# Editing a minibinder against bacterial pyridoxamine 5'-phosphate oxidase

The target was bacterial pyridoxamine 5'-phosphate oxidase.

Target sequence: MEGNAWLAGRSGIRRGSRRACMRGGVMIWRDFEAAAPELARLGRERFERTGVVLVATVRKDGSPRISPVEPYLVLGHLLLGMMWRSRKALDLLREPRCAVHSAVCDPNGSDGEFKLYGRALAIEDRRILEGNYQAWWKSQPPGTYHVFTVEIDSAAFISWDTEKDKMTVKRWSATLGLTEATRHYP

Starting binder: MKRQAREALDEMLEAGEEFDQDRVLEAMVELVEIFERYKEEMGADELEKHIRWKRSFVADFAEDRLTRDELLDQVASFGEWVEGMIEMMAPD

Folding the sequences together gives this model.
Amino acid sequence: MEGNAWLAGRSGIRRGSRRACMRGGVMIWRDFEAAAPELARLGRERFERTGVVLVATVRKDGSPRISPVEPYLVLGHLLLGMMWRSRKALDLLREPRCAVHSAVCDPNGSDGEFKLYGRALAIEDRRILEGNYQAWWKSQPPGTYHVFTVEIDSAAFISWDTEKDKMTVKRWSATLGLTEATRHYP
Amino acid sequence: MKRQAREALDEMLEAGEEFDQDRVLEAMVELVEIFERYKEEMGADELEKHIRWKRSFVADFAEDRLTRDELLDQVASFGEWVEGMIEMMAPD
């Protein structure tokens, strides 16, 4: 008779505030920032410093795609702009689930990495589209393009301090709220 | 450079109708190179973001193996941008 003792080990540390979550479960950047302001600051700083993020999308056959995309924070939205019907845009129109990762070029991890998971949805709000035109395009582009807003399910920031043998992890999710862990090695 | 761009656009469209993805890719790359040269010669720095996005489109295109319908869709989408750019260019 196989007795399973795998229920014994768990870490139940939870610190998030779920009271700030919107009815309906939709979390745009503004909502995320209100719920996890330090984590949002870490992401915004990296977006602004590099001007590019990596976006993971799902191809027609279910395989992943990773693409560089220029992110913008406009009227409380994290916006991703893509050429009309580019392959990455078509991925999102078919399957909106995505991940967004800060640009990383530090192999030691000391600058850290910011990532989020959720959905990128075509935005149709006229005010947002007009604001994006003014901020992003000074003149009419030769053609149309897609603007996606990111709805956020979860986010994380991970950094390493190899001189102190320390790793820092900050996590947030709409269901569990904000949690943080620091690990020391050895 | 305007004439060269029109010729490369025509090649892209022809290759697309013949379901020749490699020839389409070659034409797309040529078009991006022509517009990069135009930007440099005319000092049109405002085109840099447009060209970066088009390079990203071409990278996605080059990565995927496309069906005939998908190829024609990509040609149509990229072609729309190219026609707009050609119309903006100074005459030869």
């Amino acid at each position: 008779m196989e007795g399973n003792a795998w229920l014994a080990g768990r870490s139940g540390i939870r610190r998030g505030s779920r009271r700030a979550c919107m009815r309906g479960g939709v979390m745009i950047w503004r909502d995320f920032e209100a719920a996890a302001p330090e984590l949002a600051r870490l992401g915004r700083e990296r977006f602004e410093r590099t001007g590019v993020v990596l976006v993971a999308t799902v191809r027609k056959d279910g395989s992943p795609r990773i693409s560089p995309v220029e992110p913008y924070l406009v009227l409380g939205h994290l916006l991703l702009g893509m050429m009309w019907r580019s392959r990455k845009a078509l991925d999102l129109l078919r399957e909106p689930r995505c991940a967004v990762h800060s640009a990383v070029c530090d192999p030691n991890g000391s600058d850290g990495e910011f990532k989020l998971y959720g959905r990128a949805l075509a935005i149709e709000d006229r005010r947002i589209l007009e604001g994006n035109y003014q901020a992003w395009w000074k003149s009419q582009p030769p053609g149309t393009y897609h603007v996606f807003t990111v709805e956020i399910d979860s986010a994380a920031f991970i950094s390493w301090d190899t001189e102190k043998d320390k790793m820092t992890v900050k996590r947030w999710s709409a269901t569990l709220g904000l949690t943080e862990a620091t690990r020391h090695y050895p | 450079m305007k004439r060269q761009a029109r010729e490369a656009l025509d090649e892209m469209l022809e290759a697309g109708e013949e379901f020749d993805q490699d020839r389409v890719l070659e034409a797309m790359v040529e078009l991006v190179e022509i517009f990069e040269r135009y930007k440099e010669e005319m000092g049109a720095d405002e085109l840099e973001k447009h060209i970066r996005w088009k390079r990203s489109f071409v990278a996605d295109f080059a990565e995927d193996r496309l069906t005939r319908d998908e190829l024609l869709d990509q040609v149509a989408s990229f072609g729309e941008w190219v026609e707009g750019m050609i119309e903006m260019m100074a005459p030869d």

All structures and binding changes described here were predicted by computation, and none was measured.

1. The first mutant was D45E/E48D/K49H. The binder's Lys49, on helix 3, rested against target Trp136, while Asp45 and Glu48 had no lasting contact. Computed binding went up, and this mutant became the template, the design on which further edits were made. His49 kept the Trp136 contact, and binder Met88 took over from Met85 against target Pro142. A histidine ring may suit the tryptophan better than a flexible lysine, though its effect could not be separated from the two acid swaps.

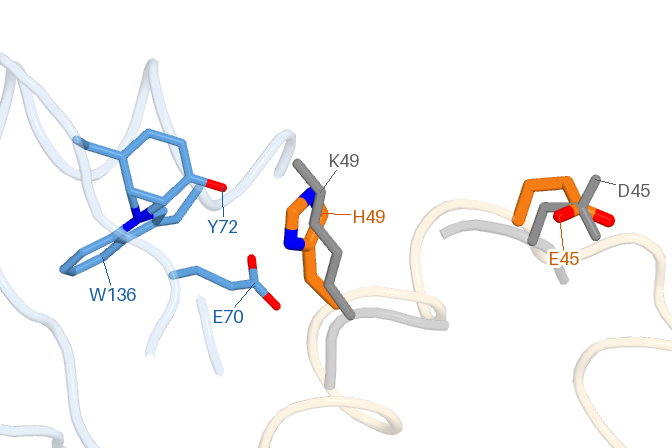
K49H and D45E with target Glu70, Tyr72 and Trp136, showing old side chains in gray, new ones in orange and target residues in blue. Throughout, dashed lines are the polar contacts of just the one model drawn; the text goes by what most predictions agree on, which may be fewer bonds.

2. D60L/E70P/E80R replaced three binder acids. Asp60 had formed a salt bridge with target Lys88, Glu70 had paired with target Lys60 and Arg87, and Glu80 had grazed target Trp84 and Thr144. The mutant underperformed badly in silico. No reliable bound arrangement emerged, plausibly because a basic patch lost its partners and proline strained helix 4.

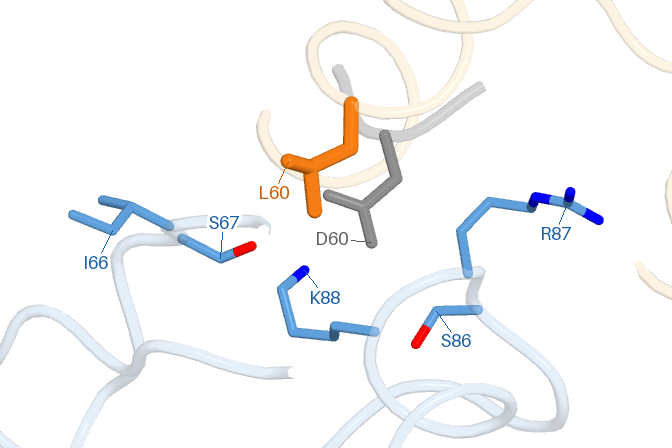
D60L laid onto the earlier design's pose, with target Ser86, Arg87 and Lys88.

3. Next came H50F/F61L/M85K. Binder His50 had nestled against target Trp137, Pro141 and Pro142, while Phe61 and Met85 brushed target Arg87 and Pro142, respectively. Computed binding went down steeply. Phe50 only skimmed Trp137, Leu61 made no stable contact, and Lys85 lay against Pro142, which binder Met88 no longer did. Putting a charge against a nonpolar proline ring may have been costly, but any of the edits could have contributed.

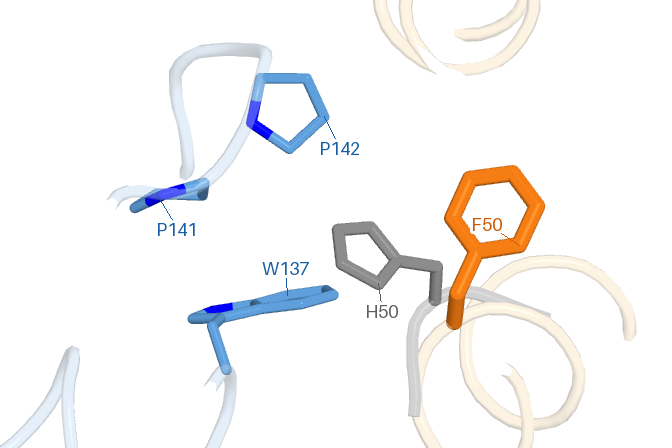
H50F with target Trp137, Pro141 and Pro142.

4. H50L/S56W/D64Q changed the same histidine, along with binder Ser56, which hydrogen-bonded to target Lys88, and Asp64, which paired with target Arg59, Arg65 and Arg87. The combination was computed to be highly unfavorable, and the binder could not be placed with confidence. Tryptophan may have been too bulky for the serine's space, and neutral glutamine cannot balance an arginine cluster as aspartate does.

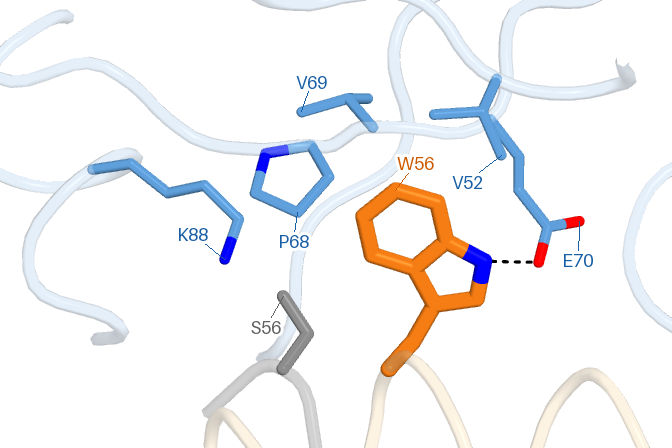
S56W with target Pro68, Val69, Glu70 and Lys88.

5. D73N/S77Q altered the binder's helix 4, where Asp73 formed a salt bridge with target Arg85 and Ser77 hydrogen-bonded to the backbone of target Trp84. The pair was predicted to diminish binding greatly. Asn73 lost touch with the target, Gln77 only grazed it, and binder Trp81 and Met88 came away from target Met83 and Pro142. Those two polar links may have held the helix close enough for its nonpolar residues to pack.

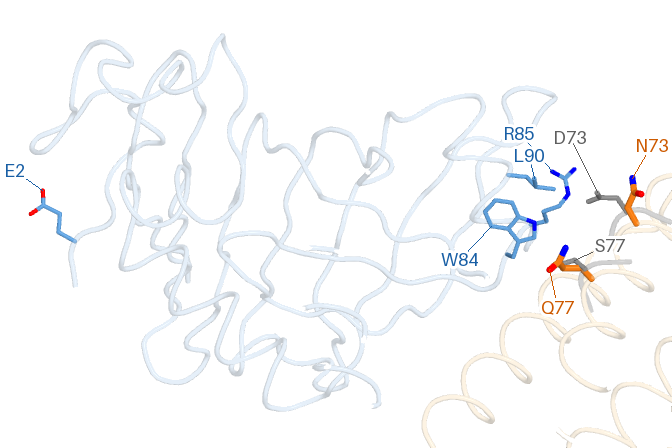
S77Q and D73N with target Trp84, Arg85 and Leu90.

6. H50R/F57L edited two rings on the binder's helix 3: His50, beside target Trp137 and the two prolines, and Phe57, against target Met83 and Ser86. Computed binding went down sharply, leaving no trustworthy model of the complex. Arginine may have been unwelcome on an already basic target, and leucine may have covered Met83 less well.

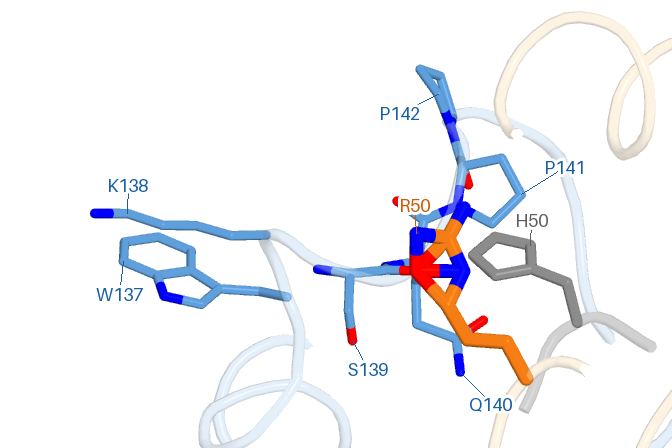
H50R with the target loop from Trp137 to Pro142.

7. In S56A/F57M, the binder's Ser56, partner of target Lys88, changed together with Phe57, the neighbor of target Met83 and Ser86. This mutant underperformed the template by a wide margin in silico. Met57 kept both neighbors, but Ala56 scarcely reached Lys88. The missing hydroxyl is one likely cost, and a flexible methionine may also be a poor substitute for a flat ring.

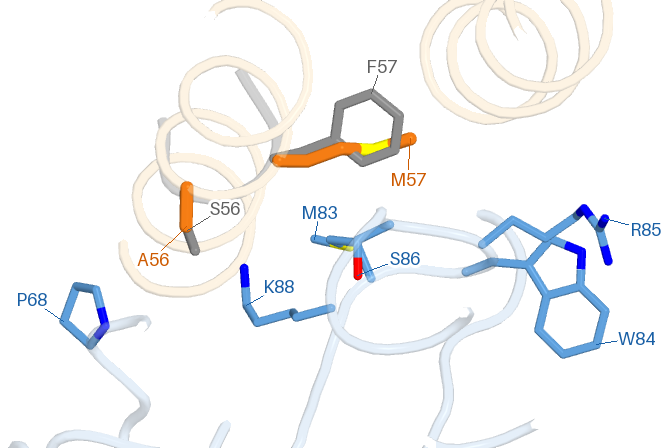
F57M and S56A with target Met83, Ser86 and Lys88.

8. D60M/Q74D involved two binder residues flanking target Arg87. Asp60 also engaged the side chain and backbone of target Lys88, and Gln74 hydrogen-bonded to the backbone of target Arg85. The edits were computed to be strongly unfavorable, and the binder's position became uncertain. Methionine cannot form a salt bridge, and aspartate is shorter than glutamine and lacks its hydrogen-bond donor, so both attachments may have failed.

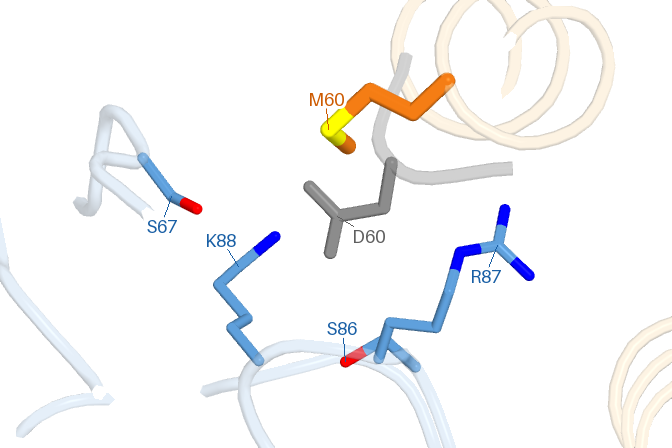
D60M with target Ser67, Ser86, Arg87 and Lys88.

9. H50F/F78K replaced binder His50, against target Trp137, Pro141 and Pro142, and Phe78, which lightly touched target Met83. Computed binding went up, making this the new template. Phe50 had no lasting contact, and Lys78 merely brushed Met83 and Ser86. Elsewhere, binder Asp60, Ser77 and Trp81 gained packing against target Ser86, Arg85 and Trp137, respectively, while helix 3 gave up some contacts. Removing the ring at 78 may have let the helices settle differently, although the two edits were not separated.

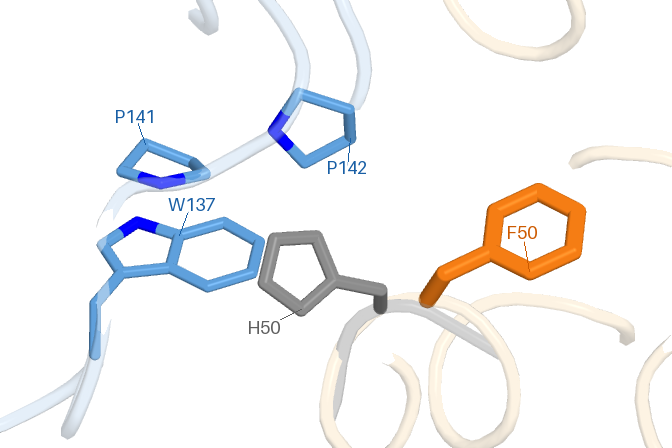
H50F alongside target Trp137, Pro141 and Pro142.

10. F50H/K54L changed two binder residues that had no stable target contact in this template. It was predicted to diminish binding severely. His50 returned to target Trp137 and Pro142 and added hydrogen bonds to Ser139 and the Gln140 backbone, while Leu54 skimmed target Met83. However, binder Ser56, Gln74 and Ser77 lost contacts with target Lys88, Arg87 and Arg85, which perhaps mattered more than the new bonds.

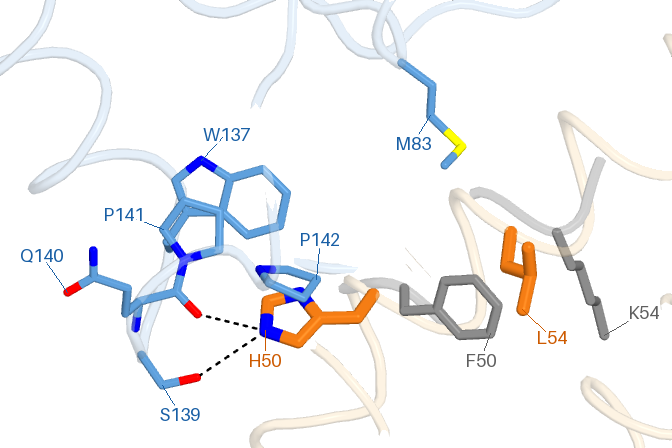
F50H and K54L with target Met83, Trp137, Ser139, Gln140 and Pro142.

11. F57Y/D60E made small additions to binder Phe57, which lay on target Met83, and Asp60, which sat against target Ser86 and Arg87. Computed binding went far down. Yet Tyr57 gained a hydrogen bond to the target's Trp84 backbone, and Glu60 formed a salt bridge with its Lys88. Binder Ser56 and His49 lost hydrogen bonds, possibly through crowding, but the contacts did not clearly explain so large a drop.

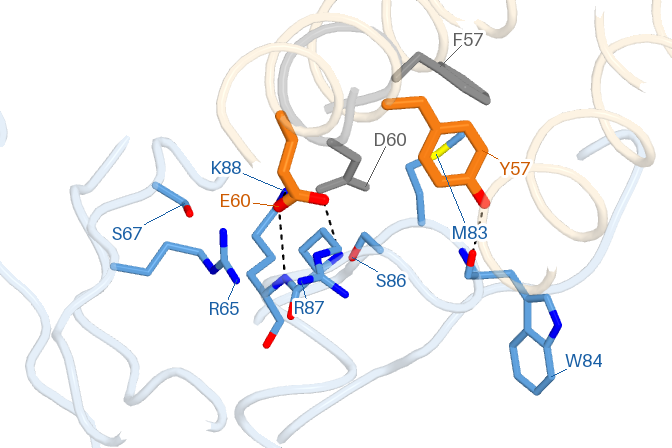
D60E and F57Y with target Met83, Trp84, Ser86, Arg87 and Lys88.

12. E46I/F57K replaced the binder's loop residue Glu46, just within reach of target Ser139, and Phe57, on target Met83. The mutant heavily underperformed in silico and had no dependable bound structure. Burying a lysine against methionine, close to the target's own positive charges, was a likely penalty.

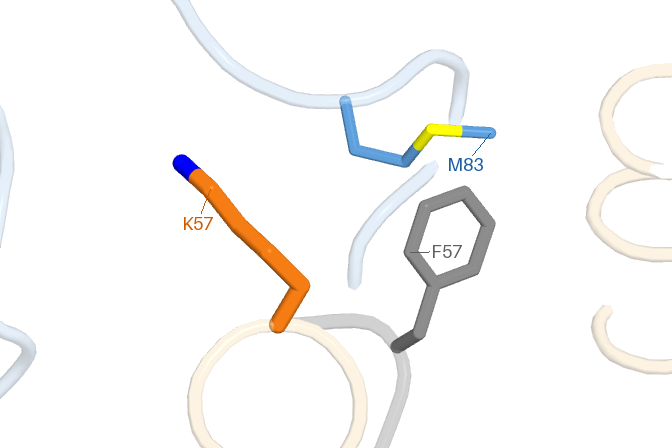
F57K laid onto the earlier design's pose, with target Met83.

13. M42K/F50H edited the binder's Met42, on helix 2, and Phe50, neither of which consistently touched the target. The pair was predicted to boost binding and was carried forward as the template. Neither Lys42 nor the restored His50 made a lasting contact, and binder Trp81 lost its hold on target Thr144. The contacts did not account for this gain.

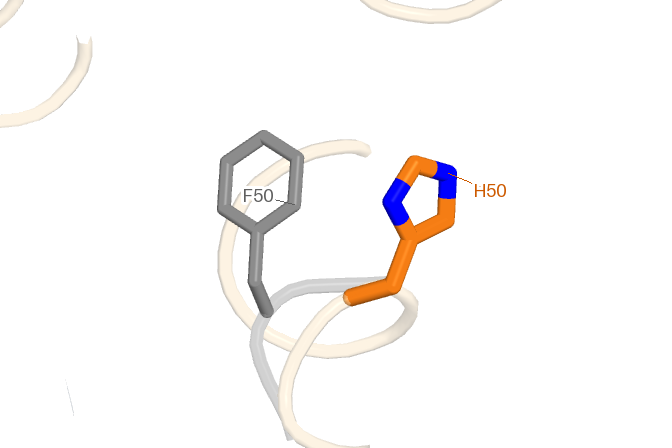
F50H, with no target residue close enough to be drawn.

14. E40A/K54L also changed binder residues without regular target partners, Glu40 and Lys54. It was computed to be very unfavorable. Ala40 stayed clear of the target, Leu54 grazed target Met83, and binder Ser56, Gln74 and Ser77 lost the same contacts as in mutant 10. The repeated pattern pointed to the shared K54L, although that edit was never tested alone.

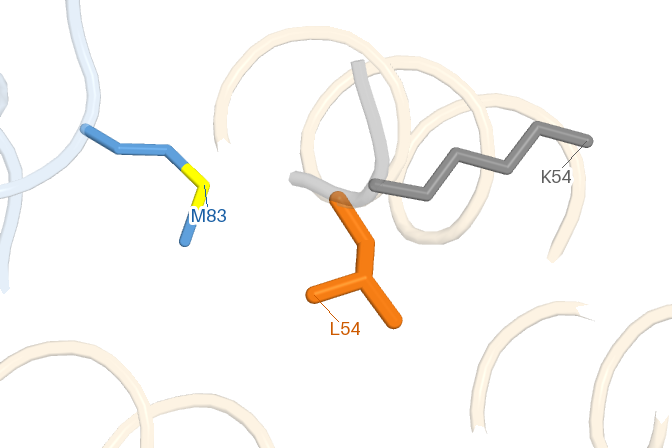
K54L with target Met83.

15. E46Q/E63R/S77K spanned the interface. Binder Glu46 had a backbone hydrogen bond to target Ser139, Glu63 paired with target Arg65, and Ser77 lay against target Arg85. Computed binding went down drastically, with no convincing placement of the binder. Charge repulsion was the likely reason, since positions 63 and 77 both put positive side chains where target arginines had been neighbors.

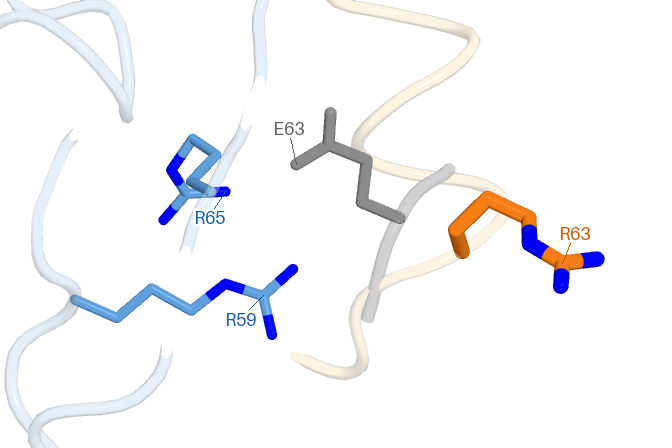
E63R laid onto the earlier design's pose, with target Arg59 and Arg65.

16. R65E/K78F changed the binder's own Arg65, which had no stable target contact, and Lys78, which skimmed target Arg85 and Ser86. In silico, the mutant greatly underperformed. Neither new residue engaged the target. Binder Trp53 gained packing against target Gly81, Met82 and Tyr145, but Asp60 and Ser77 lost the packing acquired in mutant 9, suggesting that Phe78 partly undid that rearrangement.

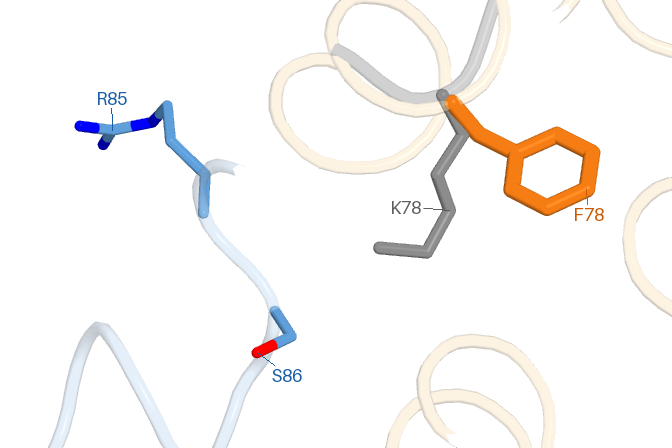
K78F with target Arg85 and Ser86.

17. Q4R/K78F combined the same reversal, near target Arg85 and Ser86, with an edit at Gln4, a noncontacting residue on binder helix 1. It was predicted to diminish binding substantially. Neither Arg4 nor Phe78 held a contact, and the binder shifted on the target. Its Trp53 again gained packing, while its Asp60, Ser77 and Trp81 lost some. Similar results with different companion edits suggested that Lys78 helped indirectly, by influencing how the binder sat.

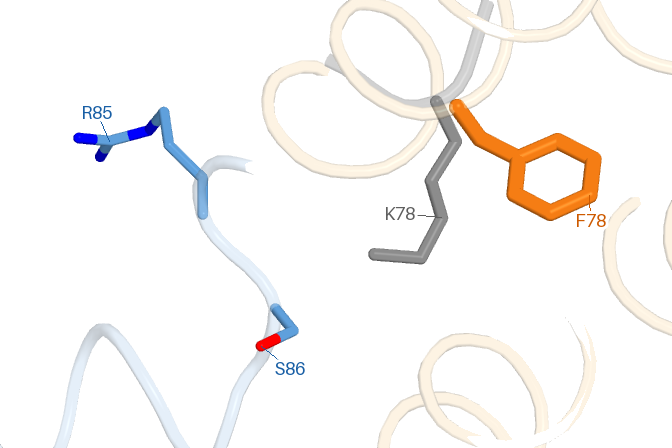
K78F alongside target Arg85 and Ser86.

18. E46R/R55W replaced binder Glu46, with its backbone hydrogen bond to target Ser139, and Arg55, which lay against target Pro68 and formed a salt bridge with target Glu70. Computed binding went down. Arg46 hardly touched Ser139, and Trp55 found no lasting partner. Losing the charge pair at an acidic spot on this largely basic surface probably contributed.

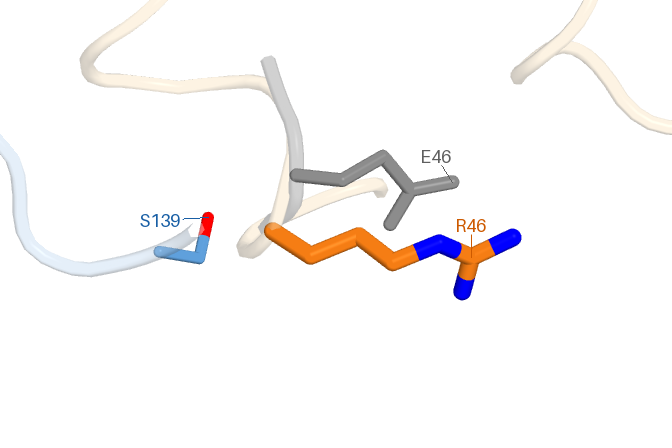
E46R with target Ser139.

The best design overall was mutant 13, which far outperformed the starting binder in silico and had a confidently predicted interface. It carried M42K/D45E/E48D/K49H/F78K, with position 50 back at its original histidine.

Final binder: MKRQAREALDEMLEAGEEFDQDRVLEAMVELVEIFERYKEEKGAEELDHHIRWKRSFVADFAEDRLTRDELLDQVASKGEWVEGMIEMMAPD

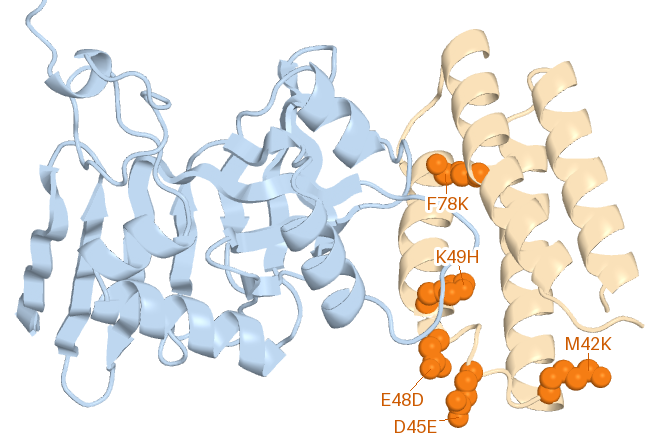
The final complex, with the target in pale blue, the binder in pale orange and side chains that differ from the start as orange spheres.

The predictions favored a binder that met this target's basic residues with acids: Asp60 against target Arg87, Glu63 with Arg65, Asp64 with Arg59 and Arg87, Glu70 with Lys60 and Arg87, and Asp73 with Arg85. The target's own Glu70 called for the opposite charge, supplied by binder Arg52 and Arg55. Small polar serines at binder positions 56 and 77 suited target Lys88 and Arg85, while binder Gln74 hydrogen-bonded to the target backbone.

The nonpolar surface favored rings and methionines. Binder Trp53, Phe57 and Trp81 gathered around target Met83, while binder His49, Trp81, Met85 and Met88 covered the target loop around Pro142. Lysines at binder positions 54 and 78 also appeared preferable, despite little direct contact.

The predictions argued against removing the interface acids, facing target arginines with positive charges, enlarging either serine or replacing Phe57, though each of these was tested only alongside other edits. Even conservative swaps that added hydrogen bonds could lower computed binding, so a new contact was best judged together with what the rest of the interface gave up.